# Shaping a minibinder against an HPr family protein

The starting design is a helical minibinder of 68 residues, set against an HPr family phosphocarrier protein from an Oscillospiraceae bacterium.

Target: MICNNKYLYKIELVTAADVLEFVRIATKCGYPVTLVNGNRRLNAKSILGVSMARAAWDEMYVETDFNCYFEFEKFIR

Starting design: MSEYDKVVEYGKNYLKRNGDDDGLKIFDEFVRSSSDEEVLKVFLTAFSEYSEDDEEVKAVVETVKKLL

This is the structural model for those sequences.
Amino acid sequence: MICNNKYLYKIELVTAADVLEFVRIATKCGYPVTLVNGNRRLNAKSILGVSMARAAWDEMYVETDFNCYFEFEKFIR
Amino acid sequence: MSEYDKVVEYGKNYLKRNGDDDGLKIFDEFVRSSSDEEVLKVFLTAFSEYSEDDEEVKAVVETVKKLL
Repeated sequence: MICNNKYLYKIELVTAADVLEFVRIATKCGYPVTLVNGNRRLNAKSILGVSMARAAWDEMYVETDFNCYFEFEKFIR
Repeated sequence: MSEYDKVVEYGKNYLKRNGDDDGLKIFDEFVRSSSDEEVLKVFLTAFSEYSEDDEEVKAVVETVKKLL
């Protein structure tokens, strides 16, 4: 078993505008931000990647090394 | 090369430039499994707001809008 000190929050991006705001927030973070679906991982700072995940994934999580709850609170479900 | 294929190629190059190898693999799967329309809508979401600052992005967005 691998001990993981990462923060993981389930998110929903309902509209195209949510994608833009999510990526804007992620880009301002001074740390890596990853969007996760099971074994699939992509860079949450990539507008094309996040747009694709919204279209293709039925659920997704934001993963970070630092607590990002307040930054992404409006998308957390 | 079709106009659609040029849009997809732009997306591949975008992901390569950003060093997102996992994202590129997921993108290749998405393109293969999705209709042209679904793929084009993703590009519209991603790039419509950024087209003012980049002539290449502007051309891609104009092509996407024409194909939709």

The binder gathers around a helical stretch of the target. Its Tyr14, Leu15, Phe43, Ala46 and Phe47 surround target Leu48, while its Ile26, Phe27, Phe30 and Val42 meet target Met52. On one flank, binder Asp20 hydrogen-bonds to the backbone of target Asn43, and binder Glu29 pairs with target Arg40. On the other, binder Glu49 rests against target Leu20.

All structures and binding changes here come from computational modelling, and none is measured. Each replacement is made in the binder, on the running best.

## Target Leu48 and the neighbouring strands

Would the F43M variant be expected to bind less well than the starting design? Yes, weaker binding is predicted. Phe43, in the binder's third helix, packs against target Leu48, whereas methionine only grazes it. Binder Asp20 also loses its hydrogen bond, and binder Ile26 leaves target Arg40 and Trp57. A flexible chain probably supports this patch less well than a broad ring.

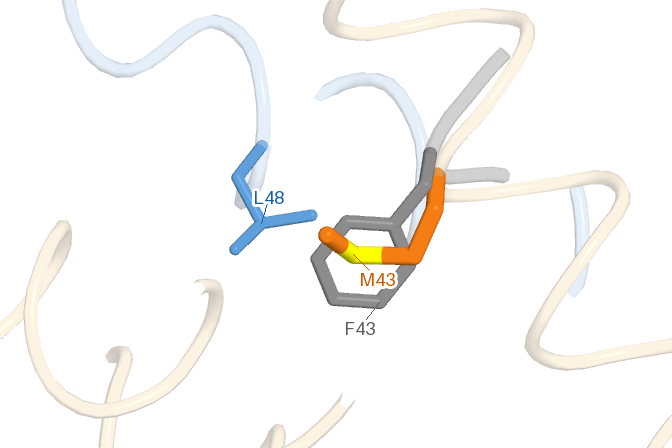
F43M beside target Leu48, with the old side chain gray, the new one orange and target residues blue. Throughout, dashed lines are the polar contacts of just the one model drawn; some don't hold up in repeat predictions, and the text doesn't count them.

Is predicted binding diminished in the D20K variant? Yes, the computed loss is large. From a binder loop, Asp20 touches target Asn43 and bonds to its backbone, but lysine finds no lasting partner. A long, positive side chain seems ill suited to replace a short hydrogen-bond acceptor near the target's arginines.

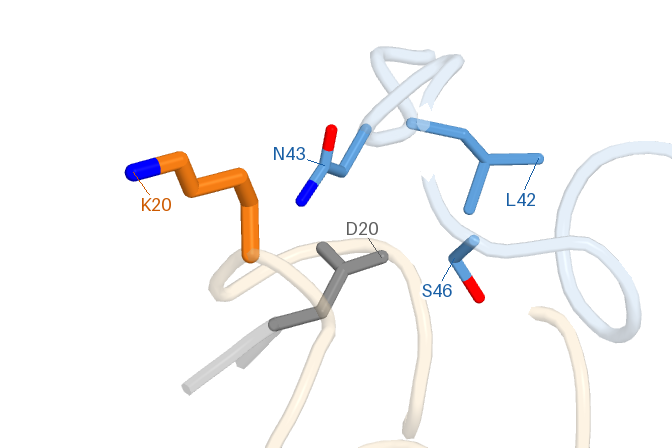
D20K with target Leu42, Asn43 and Ser46.

What happens to binding in the I26E variant? It is predicted to go up. In the second helix, glutamate keeps isoleucine's contacts with target Arg40, Met52 and Trp57, though not Leu42. Binder Asp22 now reaches target Arg41, and binder Phe47 reaches target Ile47. A negative charge near Arg40 plausibly helps, while the side chain's carbons still provide packing. This design becomes the running best.

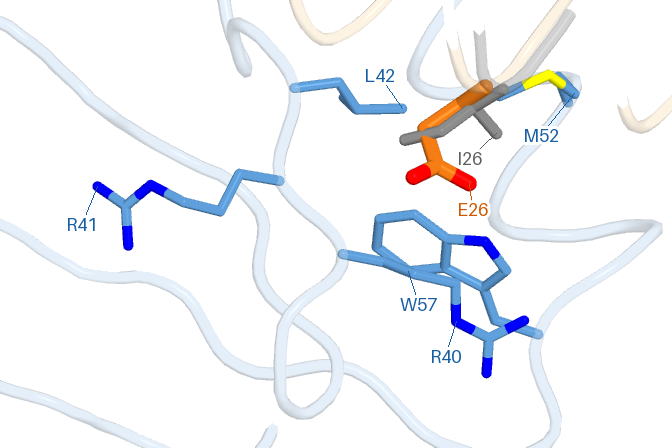
I26E among target Arg40, Arg41, Leu42, Met52 and Trp57.

## The Met52 patch and the interface edges

Does binding survive F30Y intact? Yes, it is predicted to stay about the same. Either ring, projecting from the second helix, lies against target Met52 and Ala56, so the added hydroxyl appears tolerated. Binder Ala46 gains a backbone hydrogen bond to target Ser51 without evident benefit, and Phe30 stays.

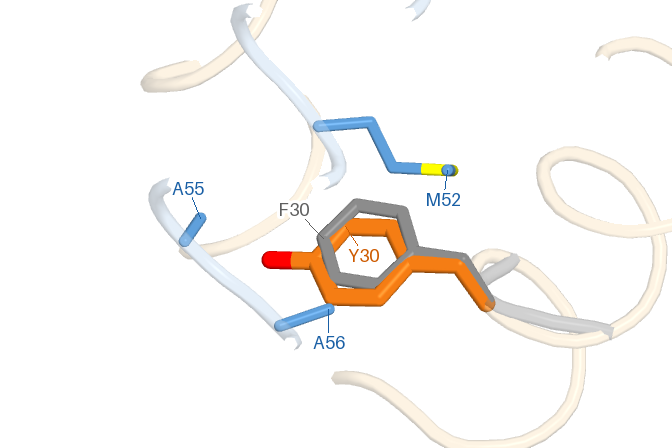
F30Y with target Met52, Ala55 and Ala56.

Would the D20I/E49W variant be expected to bind less well than the running best? Yes, the predicted drop is large, and the model cannot place the binder reliably. Both replacements put hydrophobic groups in place of loop carboxylates, one by target Leu42 and Asn43, the other by target Leu20. Isoleucine cannot make aspartate's side-chain hydrogen bond, but either change could be responsible.

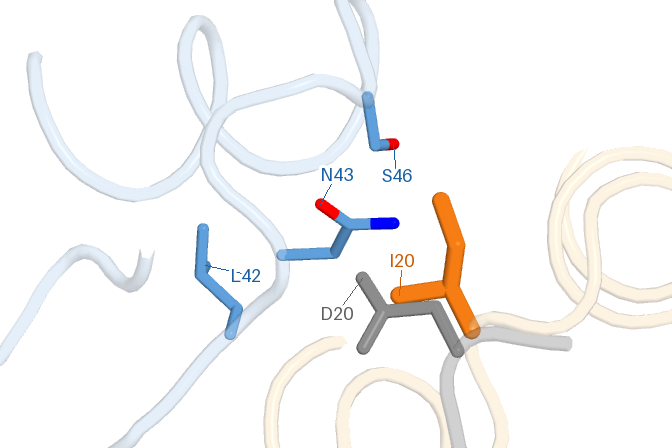
D20I overlaid on the earlier design's pose, with target Leu42, Asn43 and Ser46.

Is predicted binding diminished in the D22E/E49S variant? No, it is computed to be essentially undiminished. The longer Glu22, in the second helix, adds a salt bridge to its contact with target Arg41, while the short Ser49 hardly reaches target Leu20. These effects may cancel, or both may be small. Neither replacement is kept.

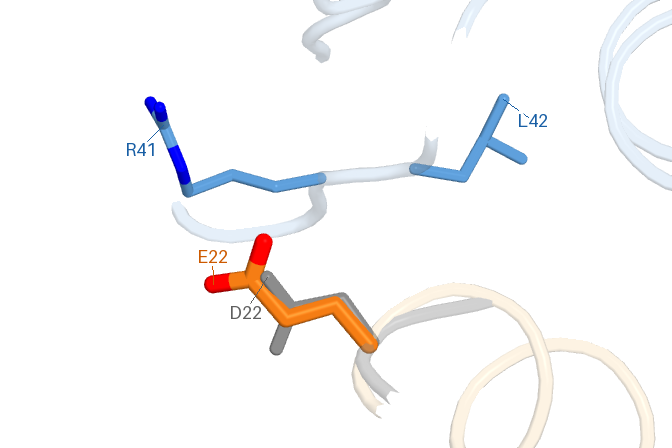
D22E beside target Arg41 and Leu42.

## The aromatic residues around Leu48 and Met52

What happens to binding in the F27L/F47W variant? It is predicted to fall sharply. Binder Leu27 still touches target Met52, and binder Trp47 still touches target Ile47 and Leu48. Elsewhere, binder Asp20 leaves target Asn43 and binder Tyr14 leaves target Ile47, although binder Glu26 gains a hydrogen bond to target Trp57. Shrinking one side chain and enlarging another may distort the fit, but their effects cannot be separated.

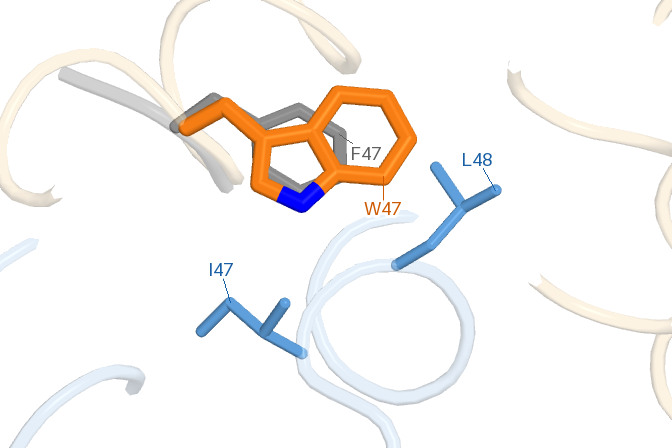
F47W against target Ile47 and Leu48.

Does binding survive Y14L/F43R intact? No, it is predicted to weaken greatly, and no trustworthy pose emerges. In the running best, first-helix Tyr14 covers target Ile47 and Leu48, and binder Phe43 also meets Leu48. Removing both rings and bringing a charge to this greasy patch probably costs too much, though neither replacement is isolated.

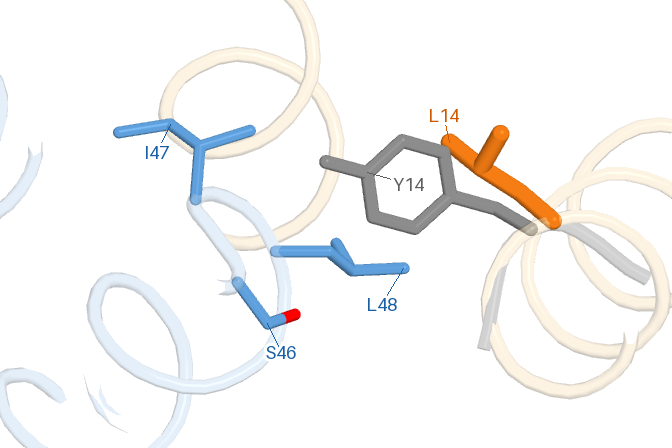
Y14L overlaid on the earlier design's pose, with target Ser46, Ile47 and Leu48.

Would the F27N variant be expected to bind less well than the running best? Yes, much weaker binding is predicted. Asparagine still touches target Met52 from the second helix, but binder Glu26 loses that methionine and binder Thr45 loses target Ser51. A new hydrogen bond from Glu26 to target Trp57 does not compensate. A small polar amide is presumably a poor partner for methionine, which favors aromatic faces.

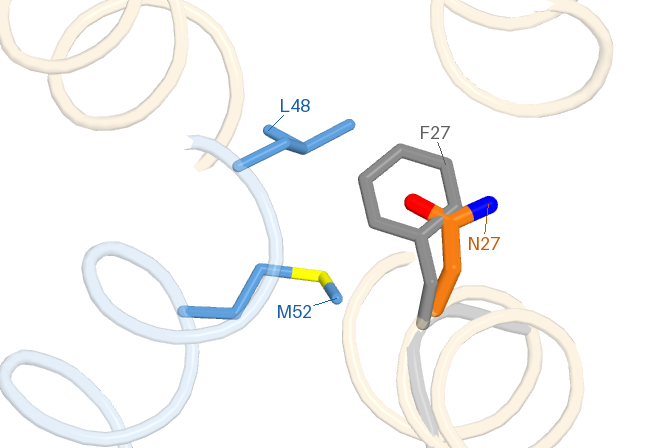
F27N with target Leu48 and Met52.

Is predicted binding diminished in the L15R/D20V variant? Yes, severely, and the model settles on no dependable arrangement. Arginine brings a charge to where first-helix Leu15 meets target Leu48, and valine removes the carboxylate that bonds to target Asn43. Either could disrupt the interface.

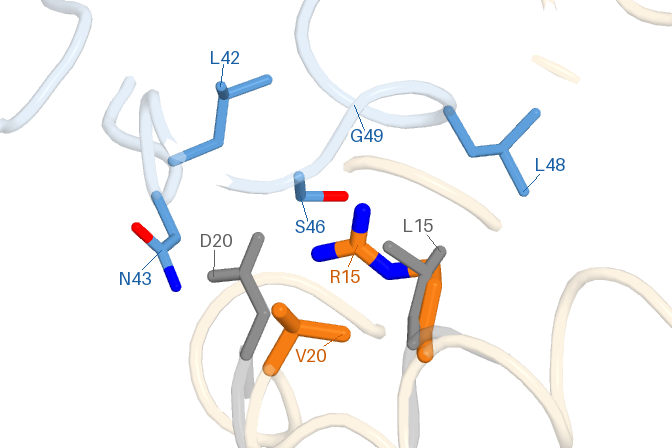
L15R/D20V overlaid on the earlier design's pose, with target Leu42, Asn43, Ser46, Leu48 and Gly49.

What happens to binding in the F27Q variant? It is predicted to go down, though less than with asparagine. Glutamine still reaches target Met52, and again binder Glu26 loses Met52 and binder Thr45 loses target Ser51. Its extra carbon may recover some packing, but neither amide matches the ring, so Phe27 stays.

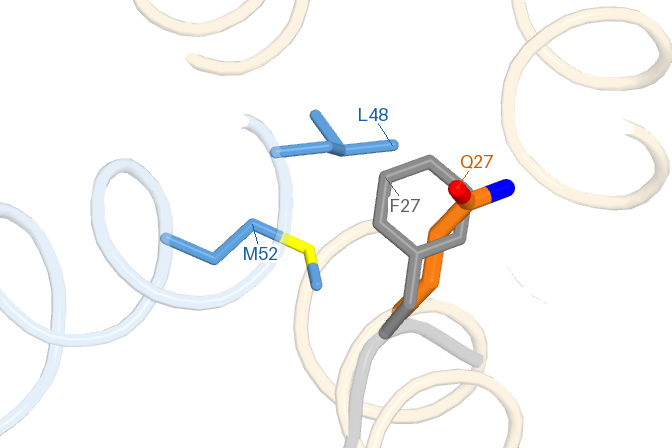
F27Q with target Leu48 and Met52.

## The second and third binder helices

Does binding survive D21E intact? Yes, comparable binding is expected. Neither side chain, at the start of the second helix, holds a contact with the target, and the charge is unchanged. The running best keeps Asp21.

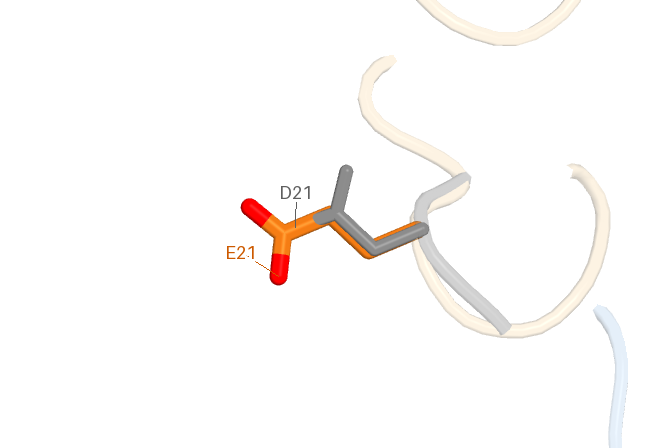
D21E, with no target residue close enough to be drawn.

Would the V42M variant be expected to bind less well than the running best? Yes, a large loss is predicted. Binder Val42 sits against target Ser51 and Met52, and methionine extends to Leu48 as well. Yet binder Thr45 loses target Ser51, and binder Tyr14 loses target Ile47. The longer chain may crowd a snug site and displace its neighbours, so touching more of the target need not mean fitting it better.

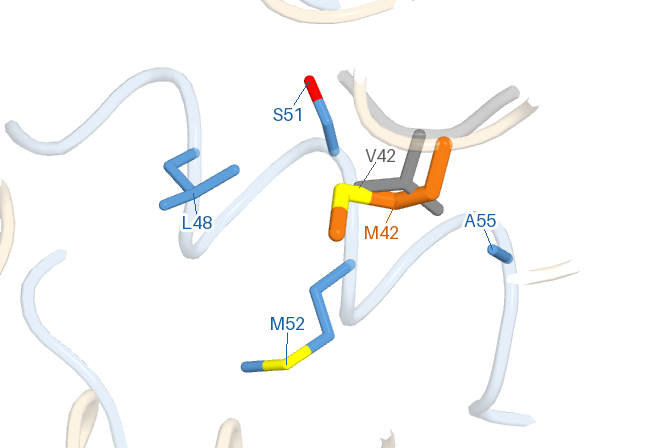
V42M with target Leu48, Ser51, Met52 and Ala55.

Is predicted binding diminished in the F43N/E49Y variant? Yes, the computed decline is steep. Binder Tyr49 preserves the contact with target Leu20, but binder Asn43 scarcely reaches target Leu48. Binder Asp20 loses its hydrogen bond, and binder Phe47 leaves target Ile47. The pattern resembles F43M, which casts suspicion on the missing ring without clearing the tyrosine.

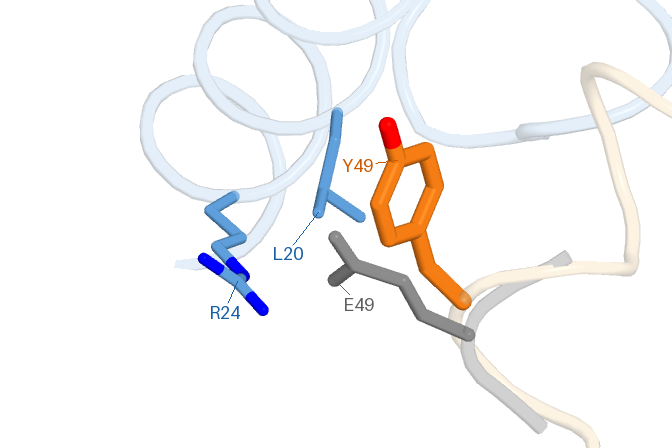
E49Y near target Leu20 and Arg24.

## The Leu48 patch and its surroundings

What happens to binding in the L15M/F47M variant? It is predicted to stay put. Binder Met15 takes over leucine's contact with target Leu48, while binder Met47 no longer engages target Ile47 or Leu48. Binder Tyr50 picks up Ile47, and binder Val42 gains a backbone hydrogen bond to target Ser51, perhaps making up the difference. The pair is not carried forward.

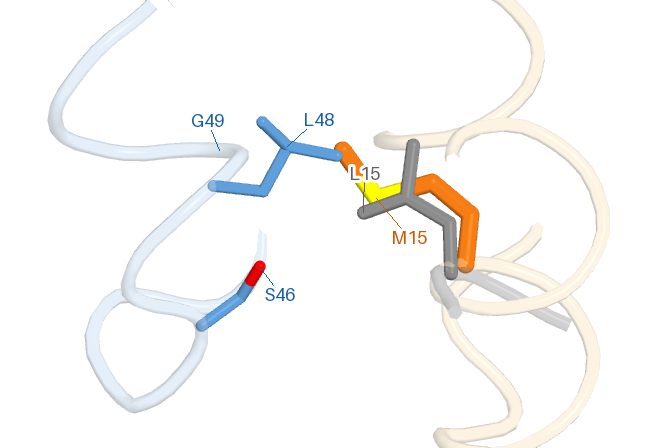
L15M with target Ser46, Leu48 and Gly49.

Does binding survive L15F/V60L intact? Yes, and it is predicted to improve. Binder Phe15 keeps target Leu48 and extends over Gly49, whose lack of a side chain leaves room for a ring. Binder Tyr14 gains a hydrogen bond to target Ser46, and binder Glu26 and Phe30 reach target Leu42 and Ala55, respectively. Meanwhile, binder Asp20 leaves target Asn43, so that bond is evidently dispensable here, and binder Asp22 loses its hold on target Arg41.

Position 60, in the fourth helix, has no stable target contact with either side chain. Phe15 is therefore the more obvious explanation, but Leu60 could help through the binder's own packing. Both enter the running best.

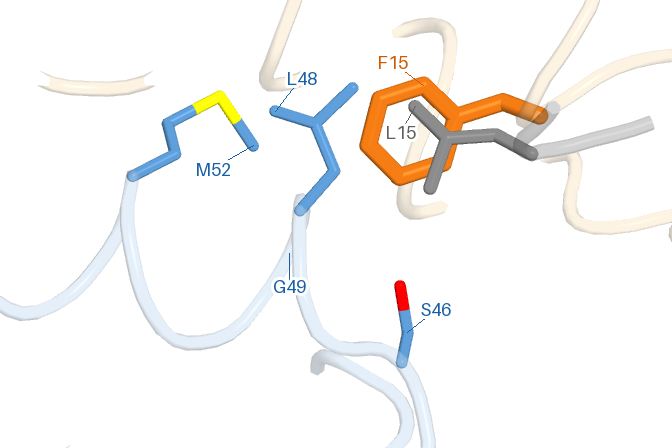
L15F with target Ser46, Leu48, Gly49 and Met52.

Would the D22Q variant be expected to bind less well than the running best? No, comparable binding is predicted. Binder Asp22 now only brushes target Arg41 and Leu42, and glutamine does the same. The charge seems to matter little at this edge, and Asp22 stays.

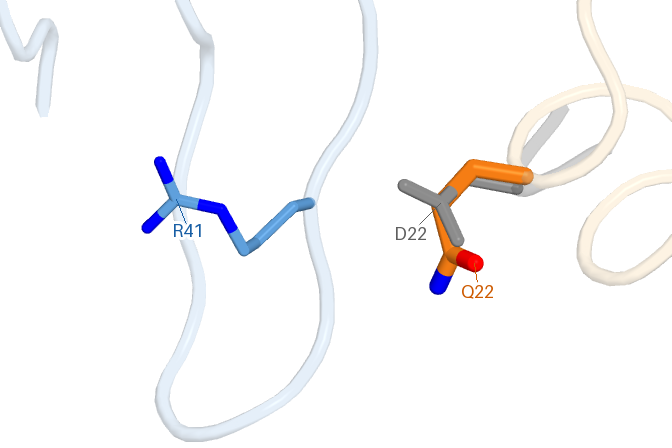
D22Q near target Arg41.

## What this target wants

The best design overall carries L15F/I26E/V60L and is predicted to bind far better than the start. In its confidently modelled interface, binder Glu26 forms a salt bridge with target Arg40, and binder Tyr14 hydrogen-bonds to target Ser46 and the backbone of Ile47.

Final design: MSEYDKVVEYGKNYFKRNGDDDGLKEFDEFVRSSSDEEVLKVFLTAFSEYSEDDEEVKALVETVKKLL

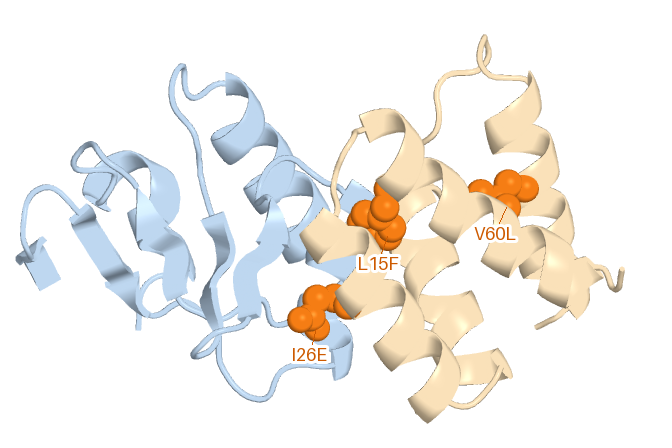
The final complex, with the target pale blue, the binder pale orange and the side chains that differ from the start as orange spheres.

The predictions favor an aromatic cover for target Leu48 and Met52. Binder Tyr14, Phe15 and Phe43 serve the former, with Phe47 apparently more replaceable. Binder Phe27 and either phenylalanine or tyrosine at position 30 serve the latter. The predictions also favor a compact Val42 against target Ser51 and Met52, and glutamate at binder position 26 facing target Arg40. Binder Thr45 and Ala46 complete the contact, though neither is varied.

Conservative changes at binder positions 21 and 22 make little predicted difference. The predictions disfavor amides at 27, methionine at 42, giving up the ring at 43, and lysine at 20. Hydrophobic residues at 20 and arginines beside target Leu48 also merit caution, although they appear only in paired replacements.